# Substitutions in a minibinder against a HEPN domain-containing protein

The target was a HEPN domain-containing protein from Eubacteriales.

Target sequence: MKDDKLTGDYRVCVNEADAFLSVAKYCVRSIEDFLGGKMYPFAVNISFACELYLKAVMIRRSTGSEYVRGHDLKQLFESLEAGDRDEIRQMYEKKCPVPLEQLLEESGKAFEEWRYALEKAASINVTGILAFAEVLQSFVKKYSENS

Starting binder sequence: MEKPDANISIKIKDGKVVLVIETPDGLIIRQKGEDKYEVYPPNDPEPIDIDDEDDIEELKKLVEELLKKYIFKNQ

All structures and binding effects described here were predicted by computation, not measured.

## 1. p.Glu2Lys, p.Pro4Phe and p.Leu19Val

Combining p.Glu2Lys, p.Pro4Phe and p.Leu19Val weakened predicted binding. In the starting binder, Pro4 had rested against target Lys95, Cys96 and Pro97, and Leu19 against target Met39. Lysine at position 2 may have been repelled by target Lys94 and Lys95, but the variant could not be placed reliably, and the starting design remained the current lead.

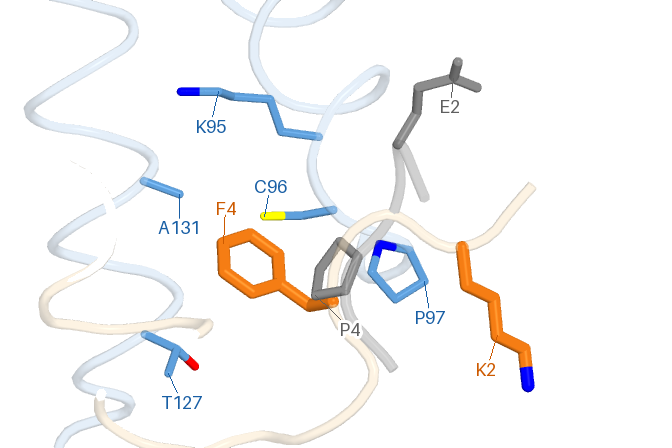
Substitutions p.Pro4Phe and p.Glu2Lys near target Lys95, Cys96 and Pro97, with old side chains gray, new ones orange and target residues blue. These views use one predicted model apiece and draw its polar contacts as dashes; the text counts only contacts that most of the models share.

## 2. p.Ile8Ala, p.Gln31Ser and p.Gln75Leu

With p.Ile8Ala, p.Gln31Ser and p.Gln75Leu, predicted affinity decreased sharply. Binder Ile8 had formed backbone hydrogen bonds with target Val126 and Thr127 and leaned against the latter, whereas both glutamines made little contact. Alanine favors strands less than isoleucine and may have loosened this pairing, although no dependable complex was obtained.

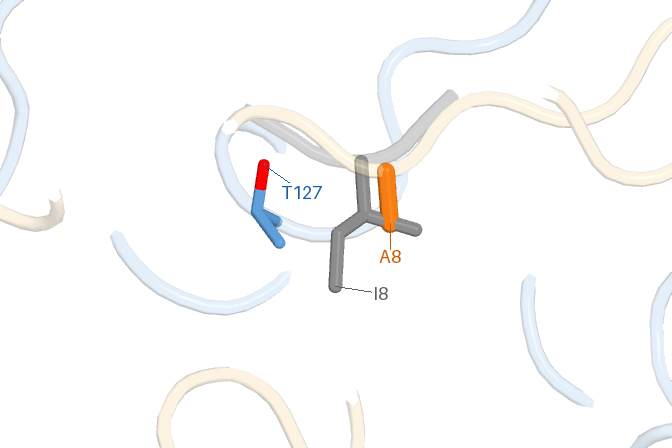
Substitution p.Ile8Ala beside target Thr127.

## 3. p.Ile10Phe and p.Gln31Val

The pair p.Ile10Phe and p.Gln31Val left predicted binding essentially unchanged and was not kept. On the binder's first strand, Phe10 preserved the backbone bond to target Ile124 and exchanged contact with Tyr40 for Ala43. Binder Val31 met target Leu35, while Leu19 shifted from target Met39 to Ile31, so gains and losses may have cancelled.

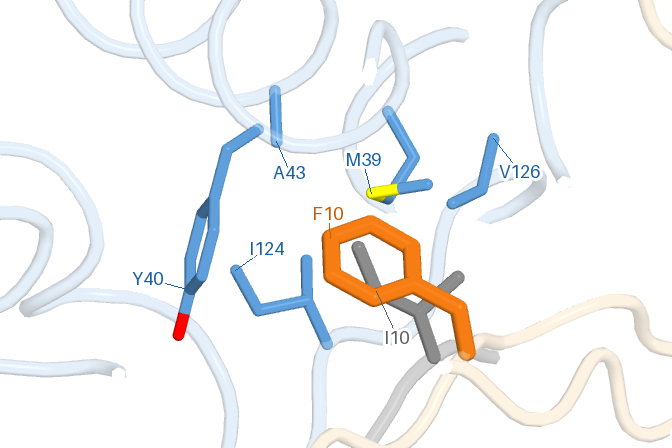
Substitution p.Ile10Phe among target Met39, Tyr40, Ala43, Ile124 and Val126.

## 4. p.Leu19Ile, p.Glu64Ala and p.Gln75Ile

Introducing p.Leu19Ile, p.Glu64Ala and p.Gln75Ile decreased predicted affinity. Binder Leu19, on the second strand, had contacted target Met39, and Glu64, on the helix, target Ile31. Reshaping one and shortening the other could have disturbed that packing, but the variant's position was too uncertain to tell.

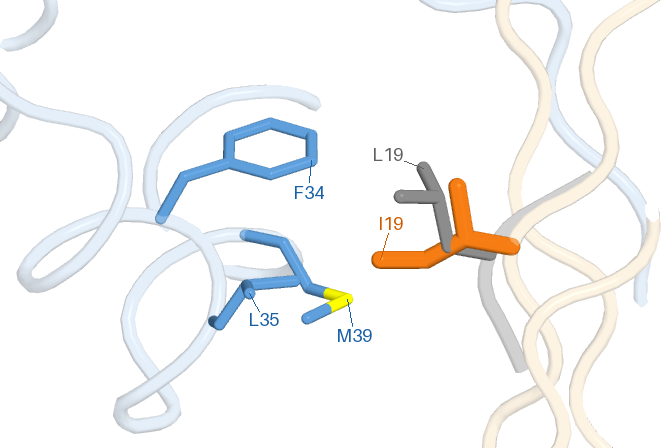
Substitution p.Leu19Ile near target Phe34, Leu35 and Met39.

## 5. p.Pro4Met, p.Gln31Val and p.Ile71Val

Together, p.Pro4Met, p.Gln31Val and p.Ile71Val strengthened predicted binding, and this variant became the current lead. Binder Met4 gained a backbone hydrogen bond with target Lys95, plausibly because methionine has the amide hydrogen that proline lacks, and neighboring Lys3 settled against target Lys94 and Lys95.

On the binder helix, Val71 kept contact with target Phe34 and Val126 while trading Phe42 and Thr127 for Val28 and Leu130. Binder Val31 only grazed target Leu35. The three contributions could not be separated.

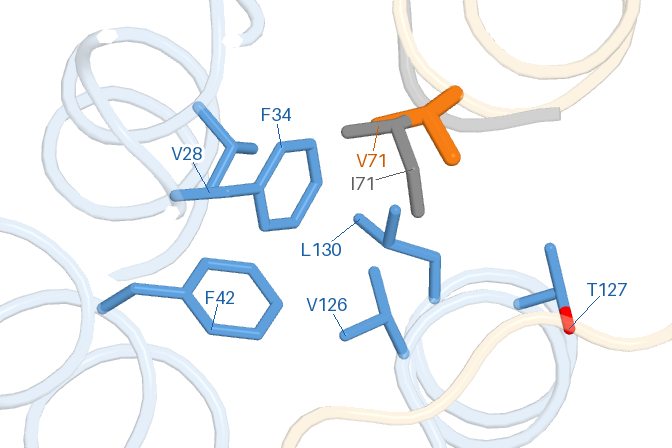
Substitution p.Ile71Val among target Val28, Phe34, Phe42, Val126 and Leu130.

## 6. p.Lys11Pro

On its own, p.Lys11Pro made predicted binding much weaker. Binder Lys11 had only brushed target Ala122 and Ser123. Pro11 gained a backbone hydrogen bond to target Tyr40, but binder Ile12 lost contact with that tyrosine and Asn7 lost its bond to target Thr127. Proline's constrained backbone probably distorted the strand that paired with the target.

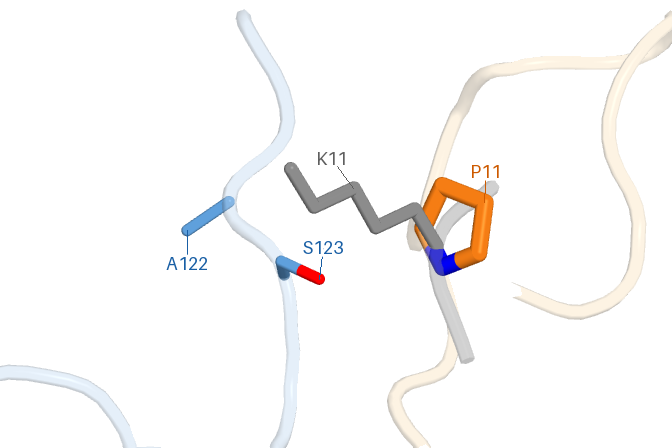
Substitution p.Lys11Pro opposite target Ala122 and Ser123.

## 7. p.Ile8Trp, p.Ile10Tyr and p.Val63Met

The variant carrying p.Ile8Trp, p.Ile10Tyr and p.Val63Met showed a large decrease in predicted affinity. Each larger side chain found target partners: Trp8 reached Ile31 and Phe34, Tyr10 reached Tyr40 and Trp114, and Met63 met Ile31. However, binder Lys3 lost its packing and Met4 its backbone bond to target Lys95, suggesting that the added bulk displaced the binder.

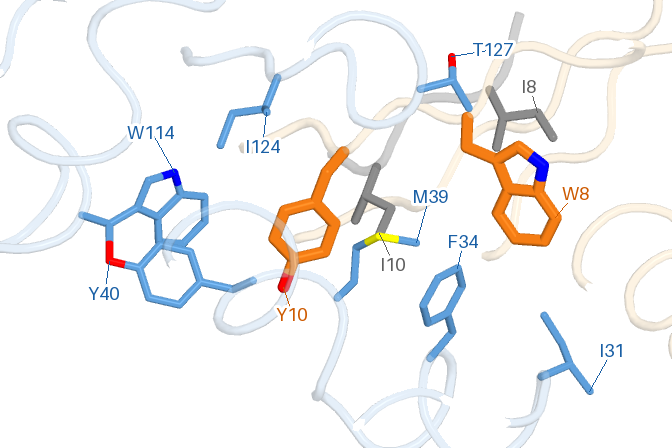
Substitutions p.Ile10Tyr and p.Ile8Trp with target Ile31, Phe34, Tyr40 and Trp114.

## 8. p.Asn7His, p.Ser9Gln and p.Lys11Asn

After p.Asn7His, p.Ser9Gln and p.Lys11Asn, predicted binding was weaker. Binder Asn7 had hydrogen-bonded to target Asn125 and Thr127, whereas histidine reached only Asn125. Positions 9 and 11 still made only glancing contact, so the missing bond was a plausible, though untested, cause.

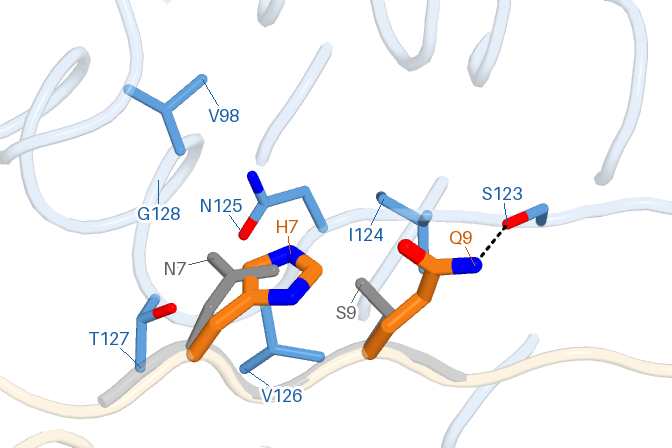
Substitutions p.Asn7His and p.Ser9Gln alongside target Ser123 to Gly128.

## 9. p.Val17Asn

Predicted affinity held steady with p.Val17Asn, which was not retained. Where valine had barely engaged the target, Asn17 on the binder's second strand hydrogen-bonded to the backbone of target Phe34 and Gly36 and touched Leu35. The cost of desolvating an amide, and lost packing between binder Ile10 and target Val126, may have offset these gains.

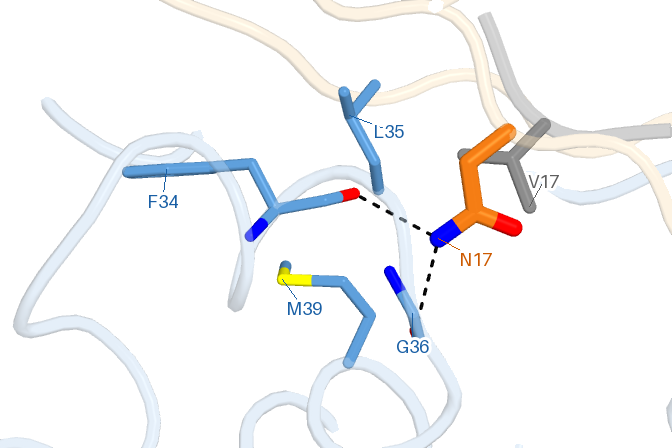
Substitution p.Val17Asn beside target Phe34, Leu35, Gly36 and Met39.

## 10. p.Ile12Asn

The substitution p.Ile12Asn made no appreciable difference to predicted binding, and the current lead stood. Binder Asn12 kept the backbone bond to target Ala122 and the contacts with Tyr40 and Trp114. A new hydrogen bond to Tyr40 perhaps compensated for lost packing against Ala122.

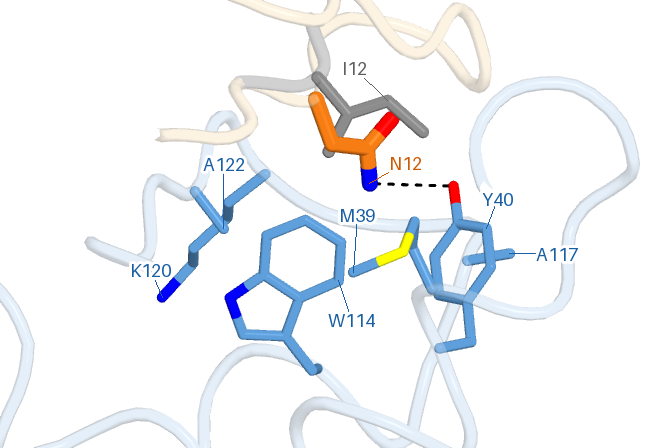
Substitution p.Ile12Asn among target Tyr40, Trp114 and Ala122.

## 11. p.Ile10Ala

With p.Ile10Ala alone, predicted affinity increased, and the substitution was carried forward. Binder Ala10 retained the backbone bond to target Ile124 and contact with Met39, but no longer reached Phe34 or Val126. Adjacent Lys11 now lay against target Ser123. A small side chain may have let the paired strands sit more comfortably, though the contacts alone did not explain the gain.

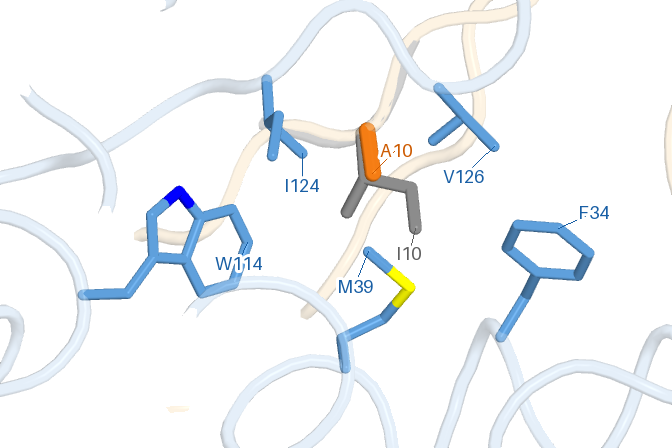
Substitution p.Ile10Ala among target Phe34, Met39, Ile124 and Val126.

## 12. p.Glu34Lys, p.Glu38Gln and p.Val63Ala

Combining p.Glu34Lys, p.Glu38Gln and p.Val63Ala gave stronger predicted binding, and all three entered the current lead. The contacts offered no clear reason: binder Lys34 and Gln38 had no consistent target partner, and Ala63, like valine before it, merely skimmed target Ile31. The binder's less negative charge or reduced bulk on its helix might have contributed.

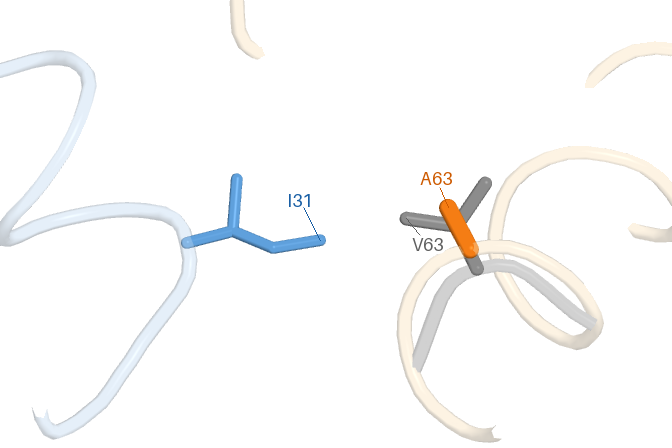
Substitution p.Val63Ala beside target Ile31.

## 13. p.Lys11Ser and p.Ala63Trp

The pair p.Lys11Ser and p.Ala63Trp greatly decreased predicted affinity. Binder Ser11 still met target Ser123, while Trp63 spread over target Val28, Ser30, Ile31 and Phe34 and hydrogen-bonded to the Val28 backbone. Meanwhile, binder Ala10, Val17 and Glu64 lost target Met39, Leu35 and Ile31, respectively. The indole may have made room for itself by shifting the binder.

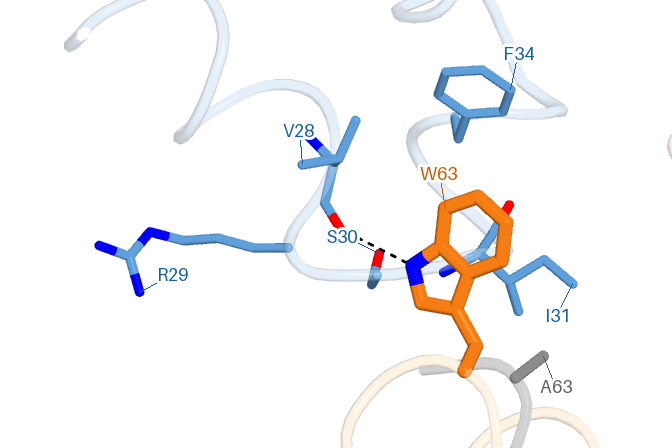
Substitution p.Ala63Trp near target Val28, Ser30, Ile31 and Phe34, with the old binder superimposed on the new pose.

## 14. p.Ala6Gly, p.Ile8Phe and p.Ile12Thr

Introducing p.Ala6Gly, p.Ile8Phe and p.Ile12Thr made predicted binding far weaker, and no reliable arrangement emerged. Binder Ile8 and Ile12 had secured opposite ends of the strand pairing, at target Val126 and Thr127 and at Ala122. Since asparagine had been tolerated at position 12, aromatic bulk at 8 or glycine's flexibility seemed likelier causes than threonine's polarity.

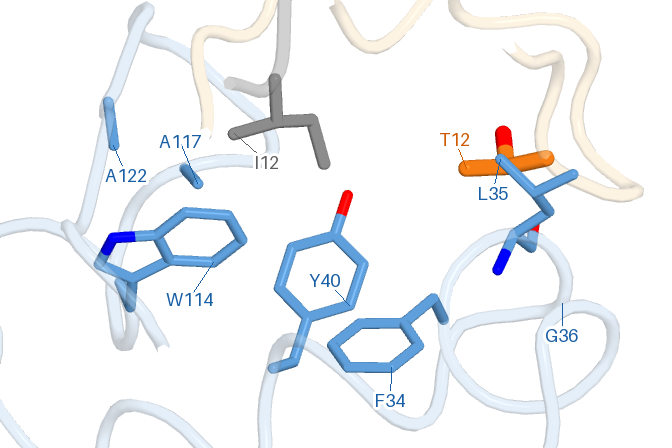
Substitution p.Ile12Thr near target Tyr40, Trp114 and Ala122, with the variant superimposed on the earlier pose.

## 15. p.Ile12Val and p.Gln75Phe

Together, p.Ile12Val and p.Gln75Phe increased predicted affinity, and both were kept. Binder Val12 gave up target Tyr40 but still engaged Trp114 and Ala122. At the binder's C-terminus, glutamine had only grazed target Lys25, whereas Phe75 lay against Lys25, Val28 and Leu130. Covering this largely nonpolar patch probably helped, although neither substitution was tested alone.

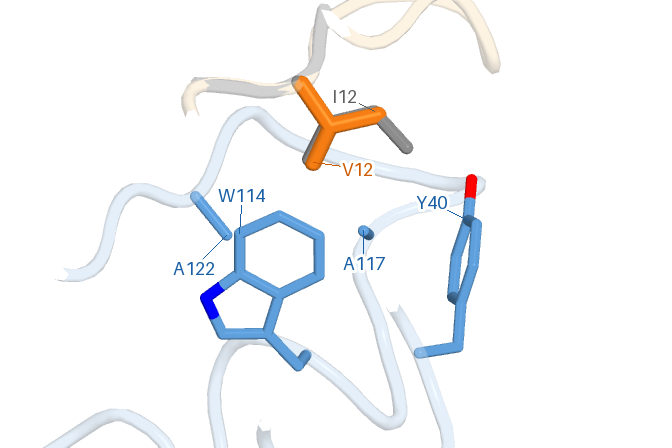
Substitution p.Ile12Val among target Tyr40, Trp114, Ala117 and Ala122.

## 16. p.Ser9Asp, p.Val17Tyr and p.Val71Phe

After p.Ser9Asp, p.Val17Tyr and p.Val71Phe, predicted binding was weaker. Binder Asp9 gained contact with target Asn125, while Tyr17 kept target Leu35 but lost Met39. Binder Phe71 left target Phe34 for Val28, Phe42 and Leu130, and binder Phe75 lost Leu130, suggesting that the two rings competed for one patch.

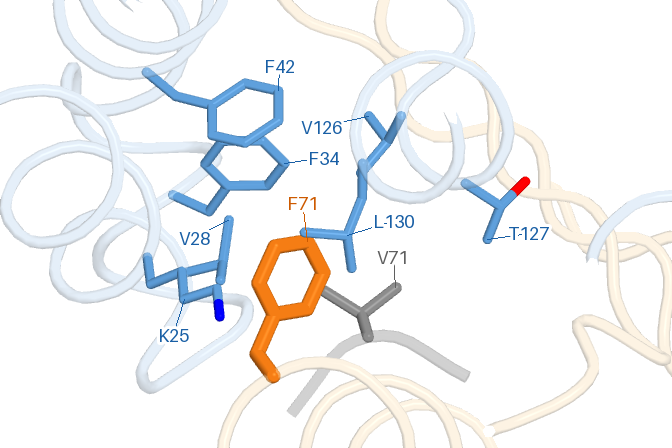
Substitution p.Val71Phe among target Val28, Phe34, Phe42, Val126 and Leu130.

## 17. p.Glu2Gln, p.Tyr37Asn and p.Phe75Glu

With p.Glu2Gln, p.Tyr37Asn and p.Phe75Glu, predicted affinity decreased steeply. Binder positions 2 and 37 had been marginal to the interface, but Glu75 abandoned phenylalanine's contacts with target Lys25, Val28 and Leu130. A carboxylate presumably suited that nonpolar surface poorly, despite the nearby lysine.

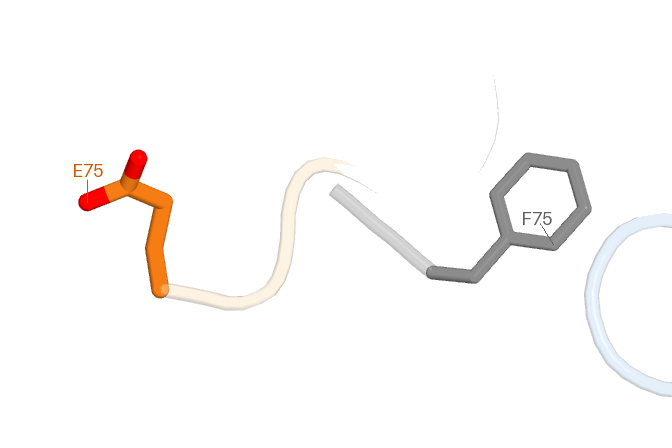
Substitution p.Phe75Glu, with the old binder superimposed on the new pose and no target residue within drawing range.

## The best design and the target's preferences

Variant 15 was the best overall, with a confidently modelled interface and far stronger predicted binding than the start. It carried p.Pro4Met, p.Ile10Ala, p.Ile12Val, p.Gln31Val, p.Glu34Lys, p.Glu38Gln, p.Val63Ala, p.Ile71Val and p.Gln75Phe.

Final binder sequence: MEKMDANISAKVKDGKVVLVIETPDGLIIRVKGKDKYQVYPPNDPEPIDIDDEDDIEELKKLAEELLKKYVFKNF

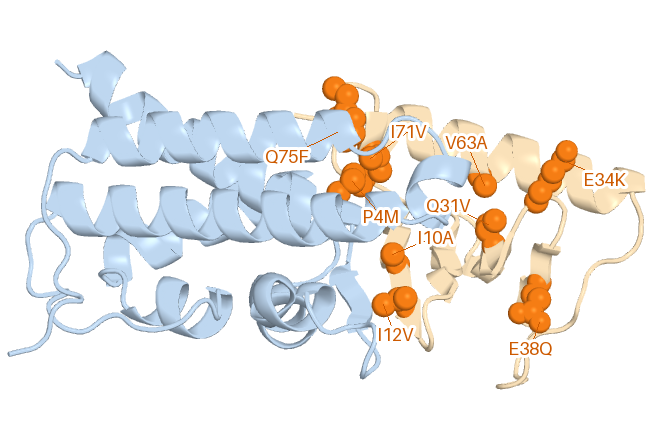
The final complex, with the target pale blue, the binder pale orange and side chains that differ from the start as orange spheres.

The predictions favored a binder strand paired through the backbone of positions 8, 10 and 12 with the target segment from Ala122 to Thr127. The preferred side chains were hydrogen-bonding asparagine at 7, isoleucine at 8, small alanine at 10 and a modest residue such as valine at 12. Beside this strand, binder Val17, Leu19, Leu67, Val71 and Phe72 covered the hydrophobic surface around target Phe34. At the binder's ends, the favored designs had a backbone at 4 free to bond with target Lys95, and an aromatic ring at 75 against target Val28 and Leu130.

The predictions disfavored proline at binder position 11 and, on evidence from combined substitutions only, replacement of Asn7, Ile8 or Leu19, bulky residues at 63 or 71, and negative charge at 75. Overall, they favored compact side chains within the interface, with added aromatic bulk reserved for its edge.